Q: The target is the addiction module toxin RelE from Streptococcus, with this sequence: MDYKEQDGLKRYRLEISDTVLKKLADIELYIAENYSKISAKNKVTEIFDALSGLEIFPHGGFSIDERFGVRLDDTWETRGVPLKKDYLALYLIDENNSVVVVTDLFSTKSDYIKALKKD

The starting minibinder is: MNRLGRRIRRRLRRELRELHRAAEAGGVEPLTGEQEREQDRAVDRVSEVLGELDEEEAEHMVKAMIADLAENPQNIFQNFLILVRIIVPILV

Co-folded model of the target and the binder:
């Protein structure tokens, strides 16, 4: 219904890196082993649904490179968007090809800033 | 709604008013009263959600929303509603 009225905003193709897919699998396994399989699937689904918003609003994420004083990619500025207060998704925007590539995923409870600077 | 949320609400109302005024000067029809009320409700909702973010992250997101809306003056109202529907599930 509302999808047919979304004309006018640029739409990007979303690519999710193998790194992120493996991290999502690890998240699913952890929750399934420590809580329930239903909770695990629900969490992963919530993360994928949130990432799909980047197909339309990739510019909403802040600059990781600028905020943390790093250069994670040689070509593209790395952006970050908080997901559900639990995670920080990192991604790149290729404007020429209209592609968003999700490159990494961190728990906000982890020391991800140290990981970012370990270049 | 906390202080950051109230500040975002004021900024969004101001920025949207400016965008609509520029679009109307270019020939776009003004919003109806019903559309204005719907837009105000969406402003309240997204401001509440953005108010829970770190201030710099929230301000960046508002700036990005306004920039995207400015690119399509004919569709400011519809595109703003779309962006709000996208932002809330990302953050909440």

A: Every structure and effect described here comes from computer prediction, and none from measurement.

Q: Do the binder swaps Asn79Asp and Ile82Thr together disrupt association with the target?

A: No, association is predicted to improve. Both sit in helix 4, where the old residues simply rest against target Leu9. Asp79 keeps that contact and hydrogen-bonds to the backbone of target Gly8, despite the like charge of Asp7 nearby. Thr82 hydrogen-bonds to that Asp7 and touches target Leu9 and Ile56. Short polar side chains seem to suit this loop, though neither swap can take sole credit. This variant becomes the baseline.

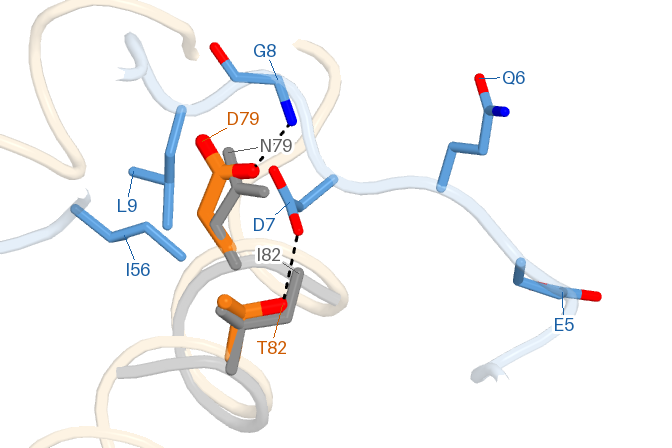
Binder Asn79Asp and Ile82Thr near target Asp7, Gly8, Leu9 and Ile56, with old side chains gray, new ones orange and target residues blue. Here and below, any dashes link polar atoms that lie close in one sampled model; the text follows the consensus of the predictions, so the two can differ.

Q: If the Glu52Gln variant were made, would it lose grip on the target?

A: No, its predicted grip stays about the same. Glu52, in helix 2, has no lasting target contact. The uncharged glutamine leans against target Lys85, apparently adding little. The baseline stands.

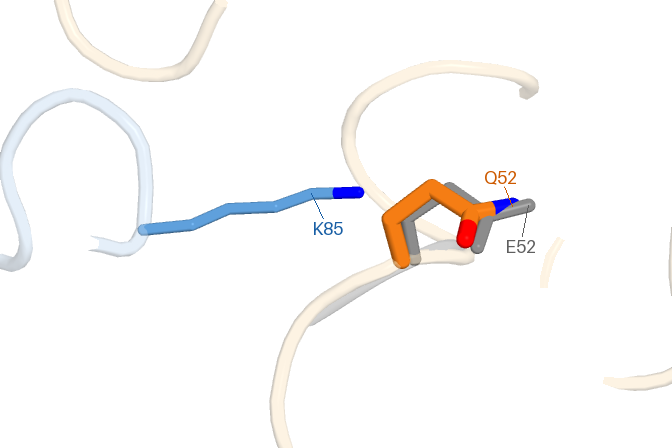
Binder Glu52Gln beside target Lys85.

Q: Is binding lower or higher after His60Tyr and Leu81Lys?

A: Neither; modelled binding is essentially the same. His60, in helix 3, hydrogen-bonds to the backbone of target His59 and Gly61. Tyrosine gives that up but stays against target Gly61 and Phe62 and bonds to Glu66, perhaps an even trade. Binder position 81 makes no steady contact either way. Neither swap is kept.

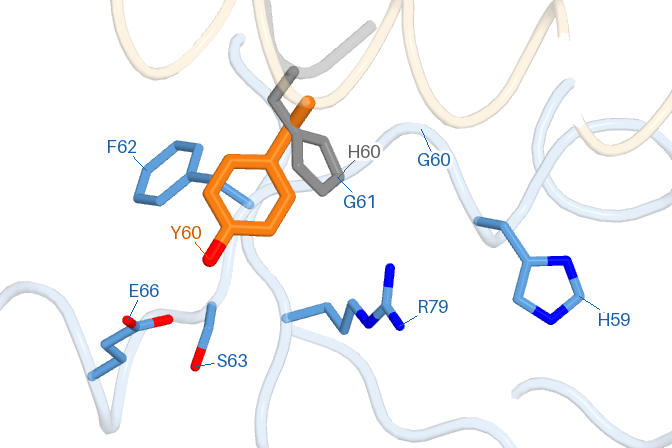
Binder His60Tyr near target His59, Gly61, Phe62 and Glu66.

Q: Might the Gln78Trp variant be expected to bind more poorly?

A: No, binding should be similar. Gln78, in helix 4, lies along target Glu5 and Asp7, while tryptophan lies along Gln6 and Asp7. This polar loop probably offers a large ring little hydrophobic surface, and the swap is dropped.

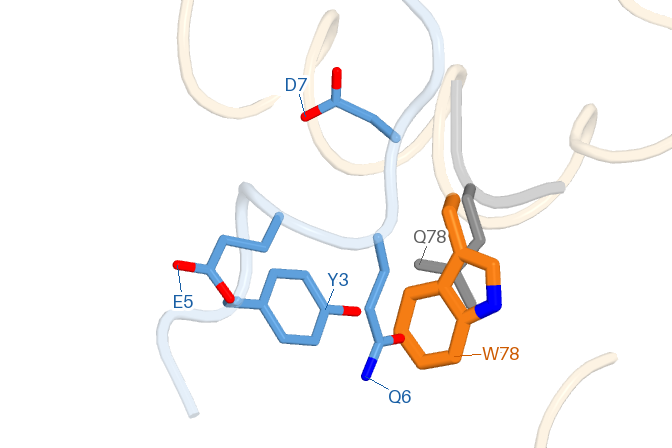
Binder Gln78Trp beside target Glu5, Gln6 and Asp7.

Q: Do Ile86Met and Ile87Gly disrupt association?

A: No, predicted association is about unchanged. In helix 4, Ile86 sits against target Gly53 and Ile56, and Ile87 against Phe57. Their replacements only graze that patch, and the binder's tail loses its backbone bonds to target Lys84. New salt bridges, from binder Glu52 to target Lys85 and binder Glu56 to target Arg67, may compensate. The baseline stays.

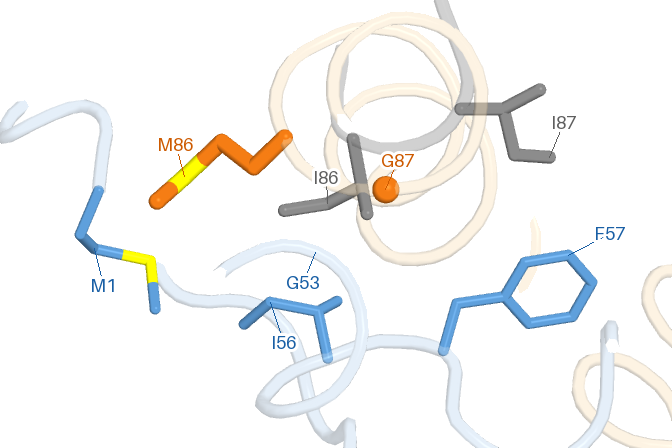
Binder Ile86Met and Ile87Gly near target Gly53, Ile56 and Phe57.

Q: Would a variant with Glu57Ser and Gln78Leu lose its grip?

A: No, the computed grip is much the same. Glu57, in helix 3, touches target Phe62 and forms a salt bridge with Arg67. Serine keeps only a hydrogen bond to that arginine, but binder Glu56 takes over the salt bridge, which may cushion the loss. Leu78 follows the same target loop as the glutamine. Neither is carried forward.

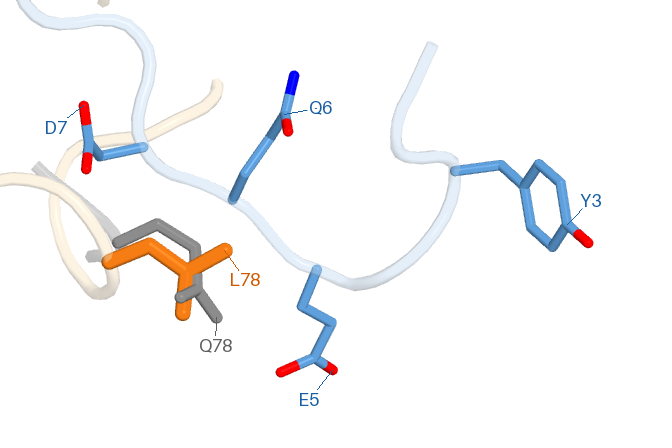
Binder Gln78Leu beside target Glu5, Gln6 and Asp7.

Q: Is binding lower or higher after Met61Ile and Arg85Lys?

A: Lower, the prediction says. Met61, in helix 3, rests on target Gly60, and isoleucine touches Phe57 as well. In helix 4, Arg85 has no steady partner, and lysine just brushes target Tyr3. Lost contacts do not explain the decline, and the pairing leaves the cause open. Both are discarded.

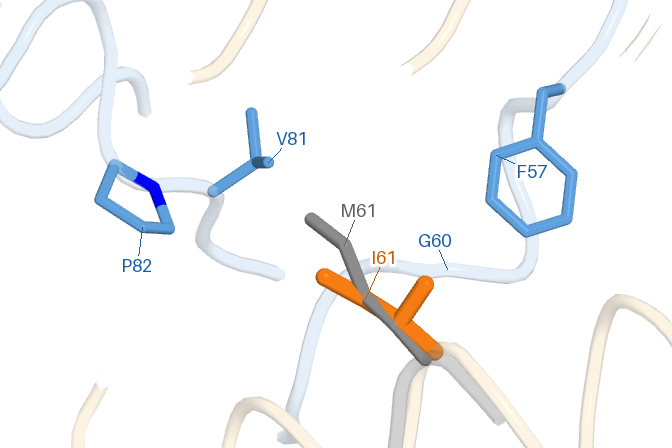
Binder Met61Ile near target Phe57 and Gly60.

Q: Might Met61Leu alone be expected to bind more poorly?

A: Yes, poorer binding is expected. Like isoleucine, leucine touches both target Phe57 and Gly60. A glycine lets neighbors come close to the backbone, so one inference is that flexible, unbranched methionine fits there better than either branched residue. Met61 stays.

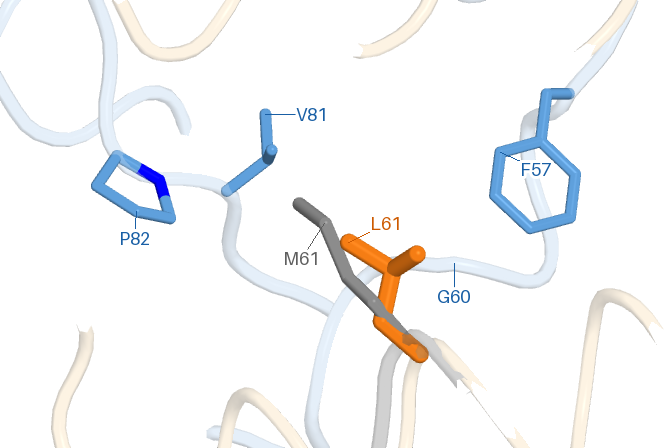
Binder Met61Leu near target Phe57 and Gly60.

Q: Does Asp54Glu disrupt association?

A: No, association is predicted to be largely unaffected. Asp54, in a binder loop, forms a salt bridge with target Arg67, whereas the longer glutamate finds no steady partner. That bridge looks dispensable, possibly because binder Glu57 also pairs with the arginine. The baseline is unchanged.

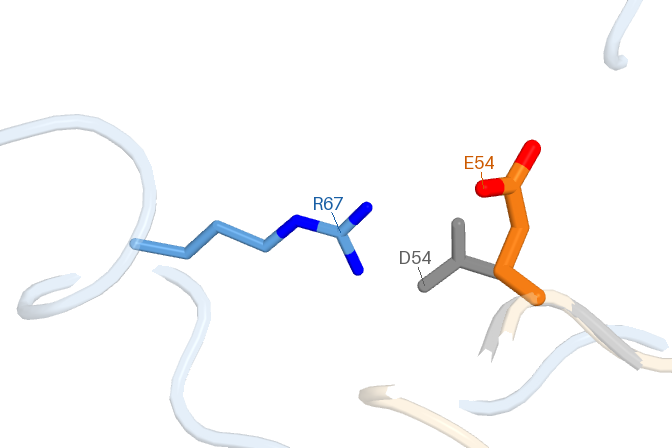
Binder Asp54Glu near target Arg67.

Q: Would the Asp79Leu variant lose grip on the target?

A: Yes, its predicted grip loosens greatly. Leucine removes the like-charge pairing with target Asp7 and still touches Leu9, but its side chain cannot hydrogen-bond to the Gly8 backbone. Binder Thr82 also loses packing against target Asp7, and binder Leu83 against target Leu9. This suggests that Asp79 seats this stretch of helix 4, and it is retained.

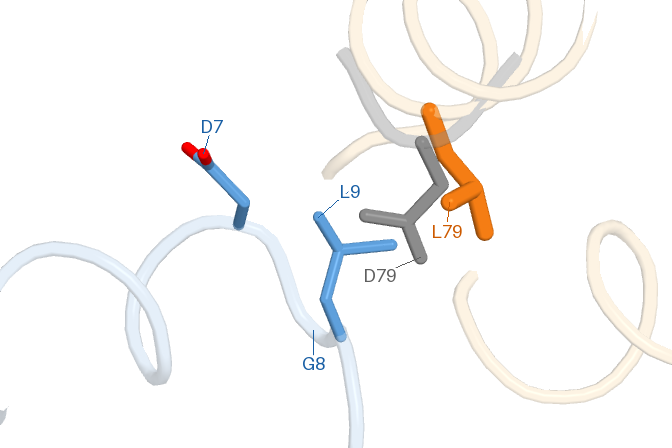
Binder Asp79Leu beside target Asp7, Gly8 and Leu9.

Q: Is binding lower or higher after Ile86Val?

A: Higher, as modelled. Valine meets the same target residues, Gly53 and Ile56, with one carbon fewer. Elsewhere, binder Leu53 gains contact with target Pro82, while binder Ile90 leaves target Ala50. The smaller branched side chain may let the helix settle better against the target helix, although the contacts alone do not establish that. This becomes the baseline.

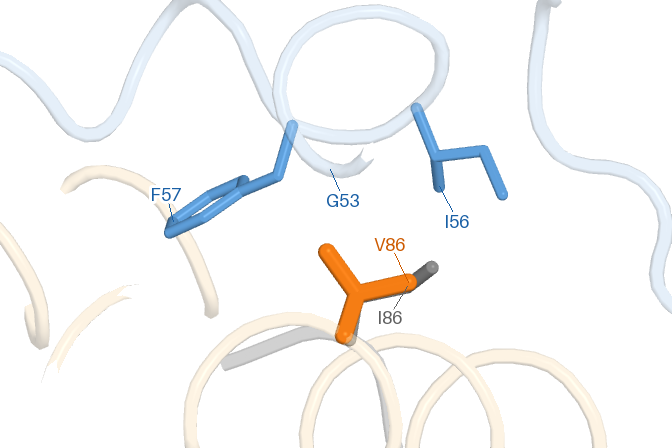
Binder Ile86Val near target Gly53, Ile56 and Phe57.

Q: Might the Gln74Glu variant be expected to bind more poorly?

A: No, similar binding is expected. This loop position has no steady target contact with either residue, so the added charge has little to act on. The swap is not kept.

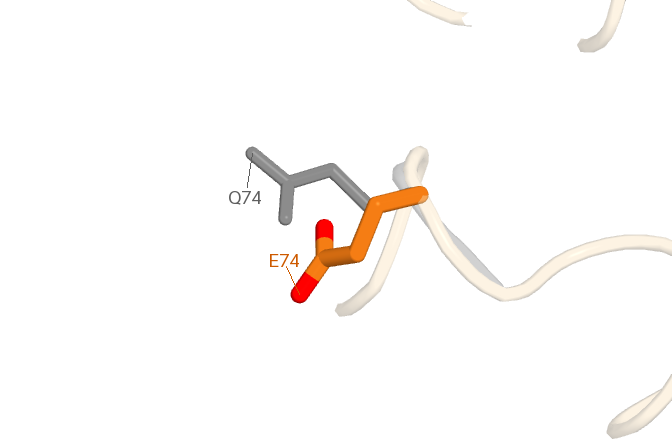
Binder Gln74Glu, with no target residue close enough to be drawn.

Q: Do His60Tyr and Asp79Arg together disrupt association?

A: Yes, association is predicted to be severely disrupted. Tyr60 again gives up histidine's backbone bonds, this time bonding to target Arg79. The binder's new Arg79 bonds to the backbone of target Ile56 instead of Gly8, and binder Asn72 loses its own bond to Gly8. Since Tyr60 was tolerated earlier and Asp79Leu was costly alone, losing the aspartate is the likelier cause, though this variant cannot isolate it. Both are rejected.

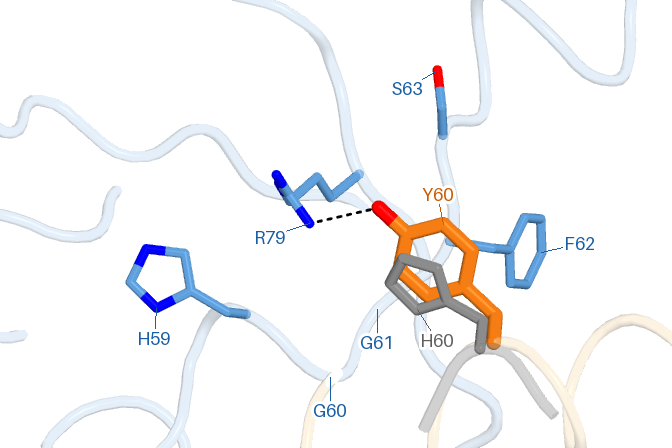
Binder His60Tyr near target Gly60, Gly61, Phe62 and Arg79.

Q: Would a variant with Glu52Asp and Arg85Met lose its grip?

A: No, the predicted grip holds about level. Glu52 only skims target Lys85, and the shorter aspartate makes no lasting contact. Neither arginine nor methionine at binder position 85 engages the target steadily. The baseline stands.

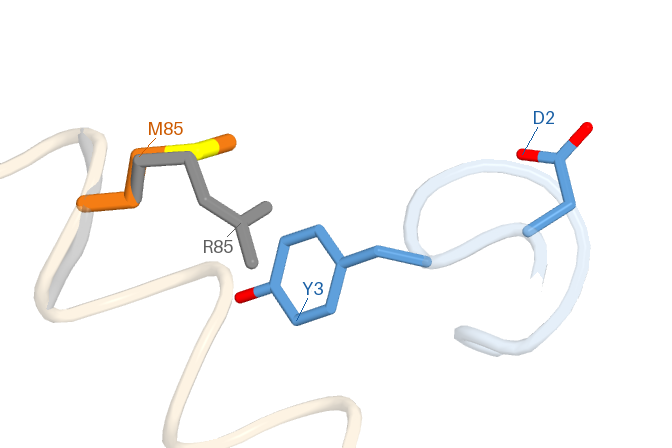
Binder Arg85Met near target Asp2 and Tyr3.

Q: Is binding lower or higher after Leu83Ile and Pro89Glu?

A: Neither; computed binding is essentially the same. In helix 4, Ile83 keeps leucine's contacts with target Leu9 and Phe57. Pro89 hardly reaches target Ala50 and Lys84, whereas glutamate forms a salt bridge and a backbone bond with that lysine. However, it sits near the like charge of target Asp49, and binder Val92 loses its bond to target Lys84, so the effects may cancel. Neither swap is kept.

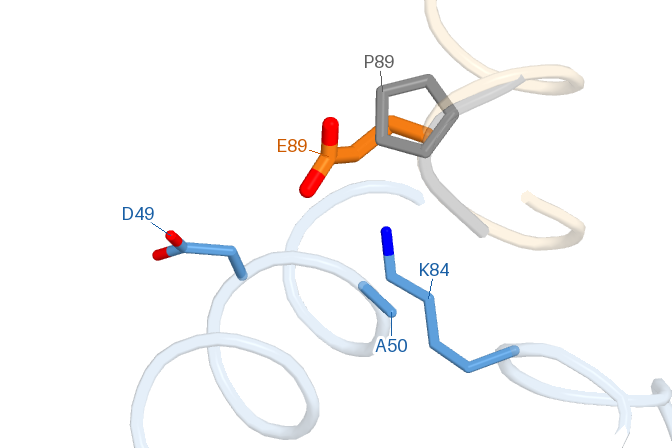
Binder Pro89Glu near target Asp49, Ala50 and Lys84.

Q: Might a variant with Thr82Arg and Arg85Gly be expected to bind more poorly?

A: No, binding should be comparable. Arg82 keeps threonine's contacts with target Asp7, Leu9 and Ile56, and replaces the hydrogen bond to Asp7 with a salt bridge. Repulsion from target Arg11 may offset any gain. Binder position 85 again has no steady partner, and the baseline stays.

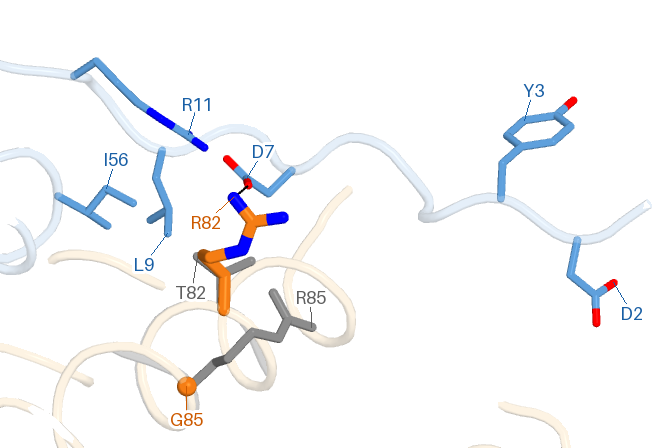
Binder Thr82Arg and Arg85Gly near target Asp7, Leu9, Arg11 and Ile56.

Q: Does Leu83Phe disrupt association?

A: Yes, predicted association weakens. Phenylalanine keeps leucine's contacts with target Leu9 and Phe57 and adds Ile56, while binder Leu53 comes away from target Pro82. Since isoleucine was tolerated here, the ring may be too bulky for a site suited to aliphatic side chains. Leu83 remains.

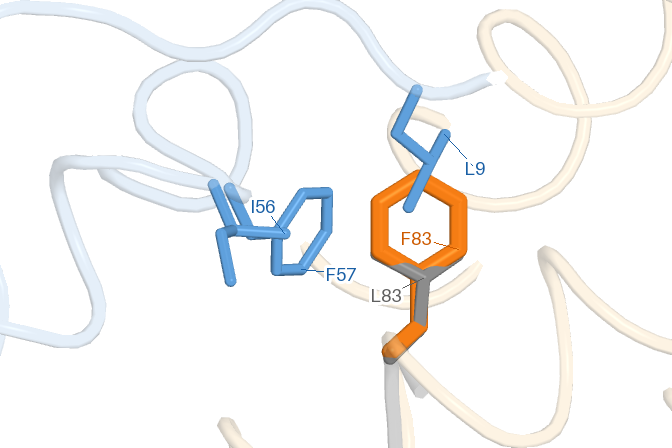
Binder Leu83Phe among target Leu9, Ile56 and Phe57.

Q: Would the Ile90Gln variant lose grip on the target?

A: No, its modelled grip is about the same. Ile90, near the end of helix 4, touches target Gly53. Glutamine instead meets target Ala50 and Leu83 and hydrogen-bonds to the Ala50 backbone. Both keep the backbone-to-backbone bond with target Lys84, so this position seems to accept either chemistry. The swap is dropped.

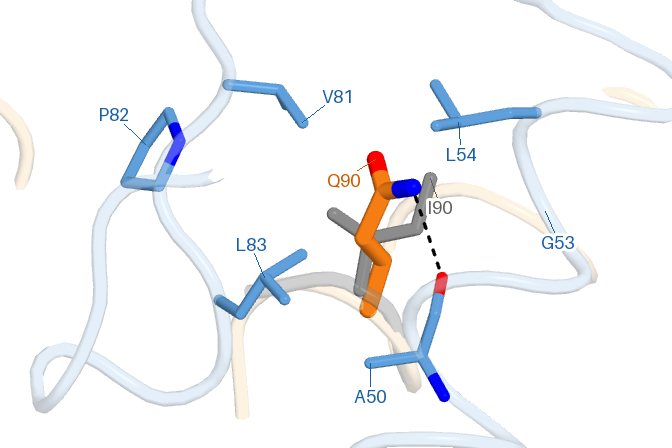
Binder Ile90Gln near target Ala50, Gly53 and Leu83.

Q: Is binding lower or higher after Glu57Phe and Thr82Val?

A: Lower, according to the prediction. Phe57 in the binder stays against target Phe62 and Arg67 and reaches Pro82, but cannot form a salt bridge. Binder Asp54 also loses its bridge to target Arg67, though binder Glu56 gains one. Val82 keeps threonine's packing but lacks the hydroxyl that bonds to target Asp7. Both swaps remove polar interactions, so either could be responsible. Neither is kept.

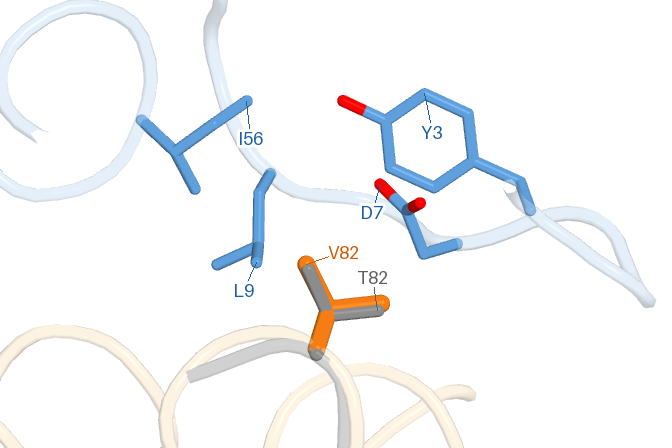
Binder Thr82Val near target Asp7, Leu9 and Ile56.

Q: Which design is best overall?

A: The baseline carrying Asn79Asp, Ile82Thr and Ile86Val, which is predicted to bind far better than the start, with a confidently modelled interface.

Its sequence is: MNRLGRRIRRRLRRELRELHRAAEAGGVEPLTGEQEREQDRAVDRVSEVLGELDEEEAEHMVKAMIADLAENPQNIFQDFLTLVRVIVPILV

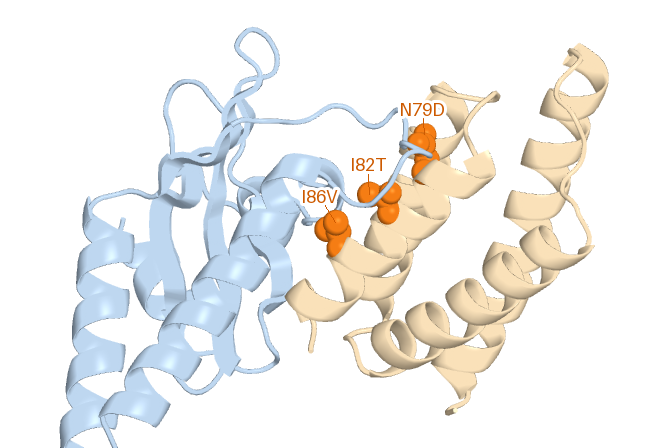
The final complex, with the target pale blue, the binder pale orange and the side chains changed from the start as orange spheres.

Q: What does this target want from a binder?

A: The predictions favor short polar side chains facing the target's Asp7 to Leu9 loop. The clearest case is binder Asp79, bonded to the backbone of target Gly8; variants with leucine or arginine there fare far worse. Binder position 82 appears to prefer a partner for target Asp7, either threonine or arginine.

Against target Leu9, Gly53, Ile56 and Phe57, they favor modestly sized aliphatic residues: leucine or isoleucine at binder position 83, avoiding phenylalanine, and valine at 86. Over target Gly60, they favor methionine at binder position 61 rather than a branched residue.

Around this core, binder His60 and the tail bond to the target backbone, and binder Asp54 and Glu57 pair with target Arg67. These contacts look more negotiable, though the variant making both 57 and 82 hydrophobic loses predicted affinity. The swaps tried at binder positions 52, 74, 78, 81 and 85 bring no predicted gain. Overall, the predictions favor close fit and well-placed hydrogen bonds over added bulk.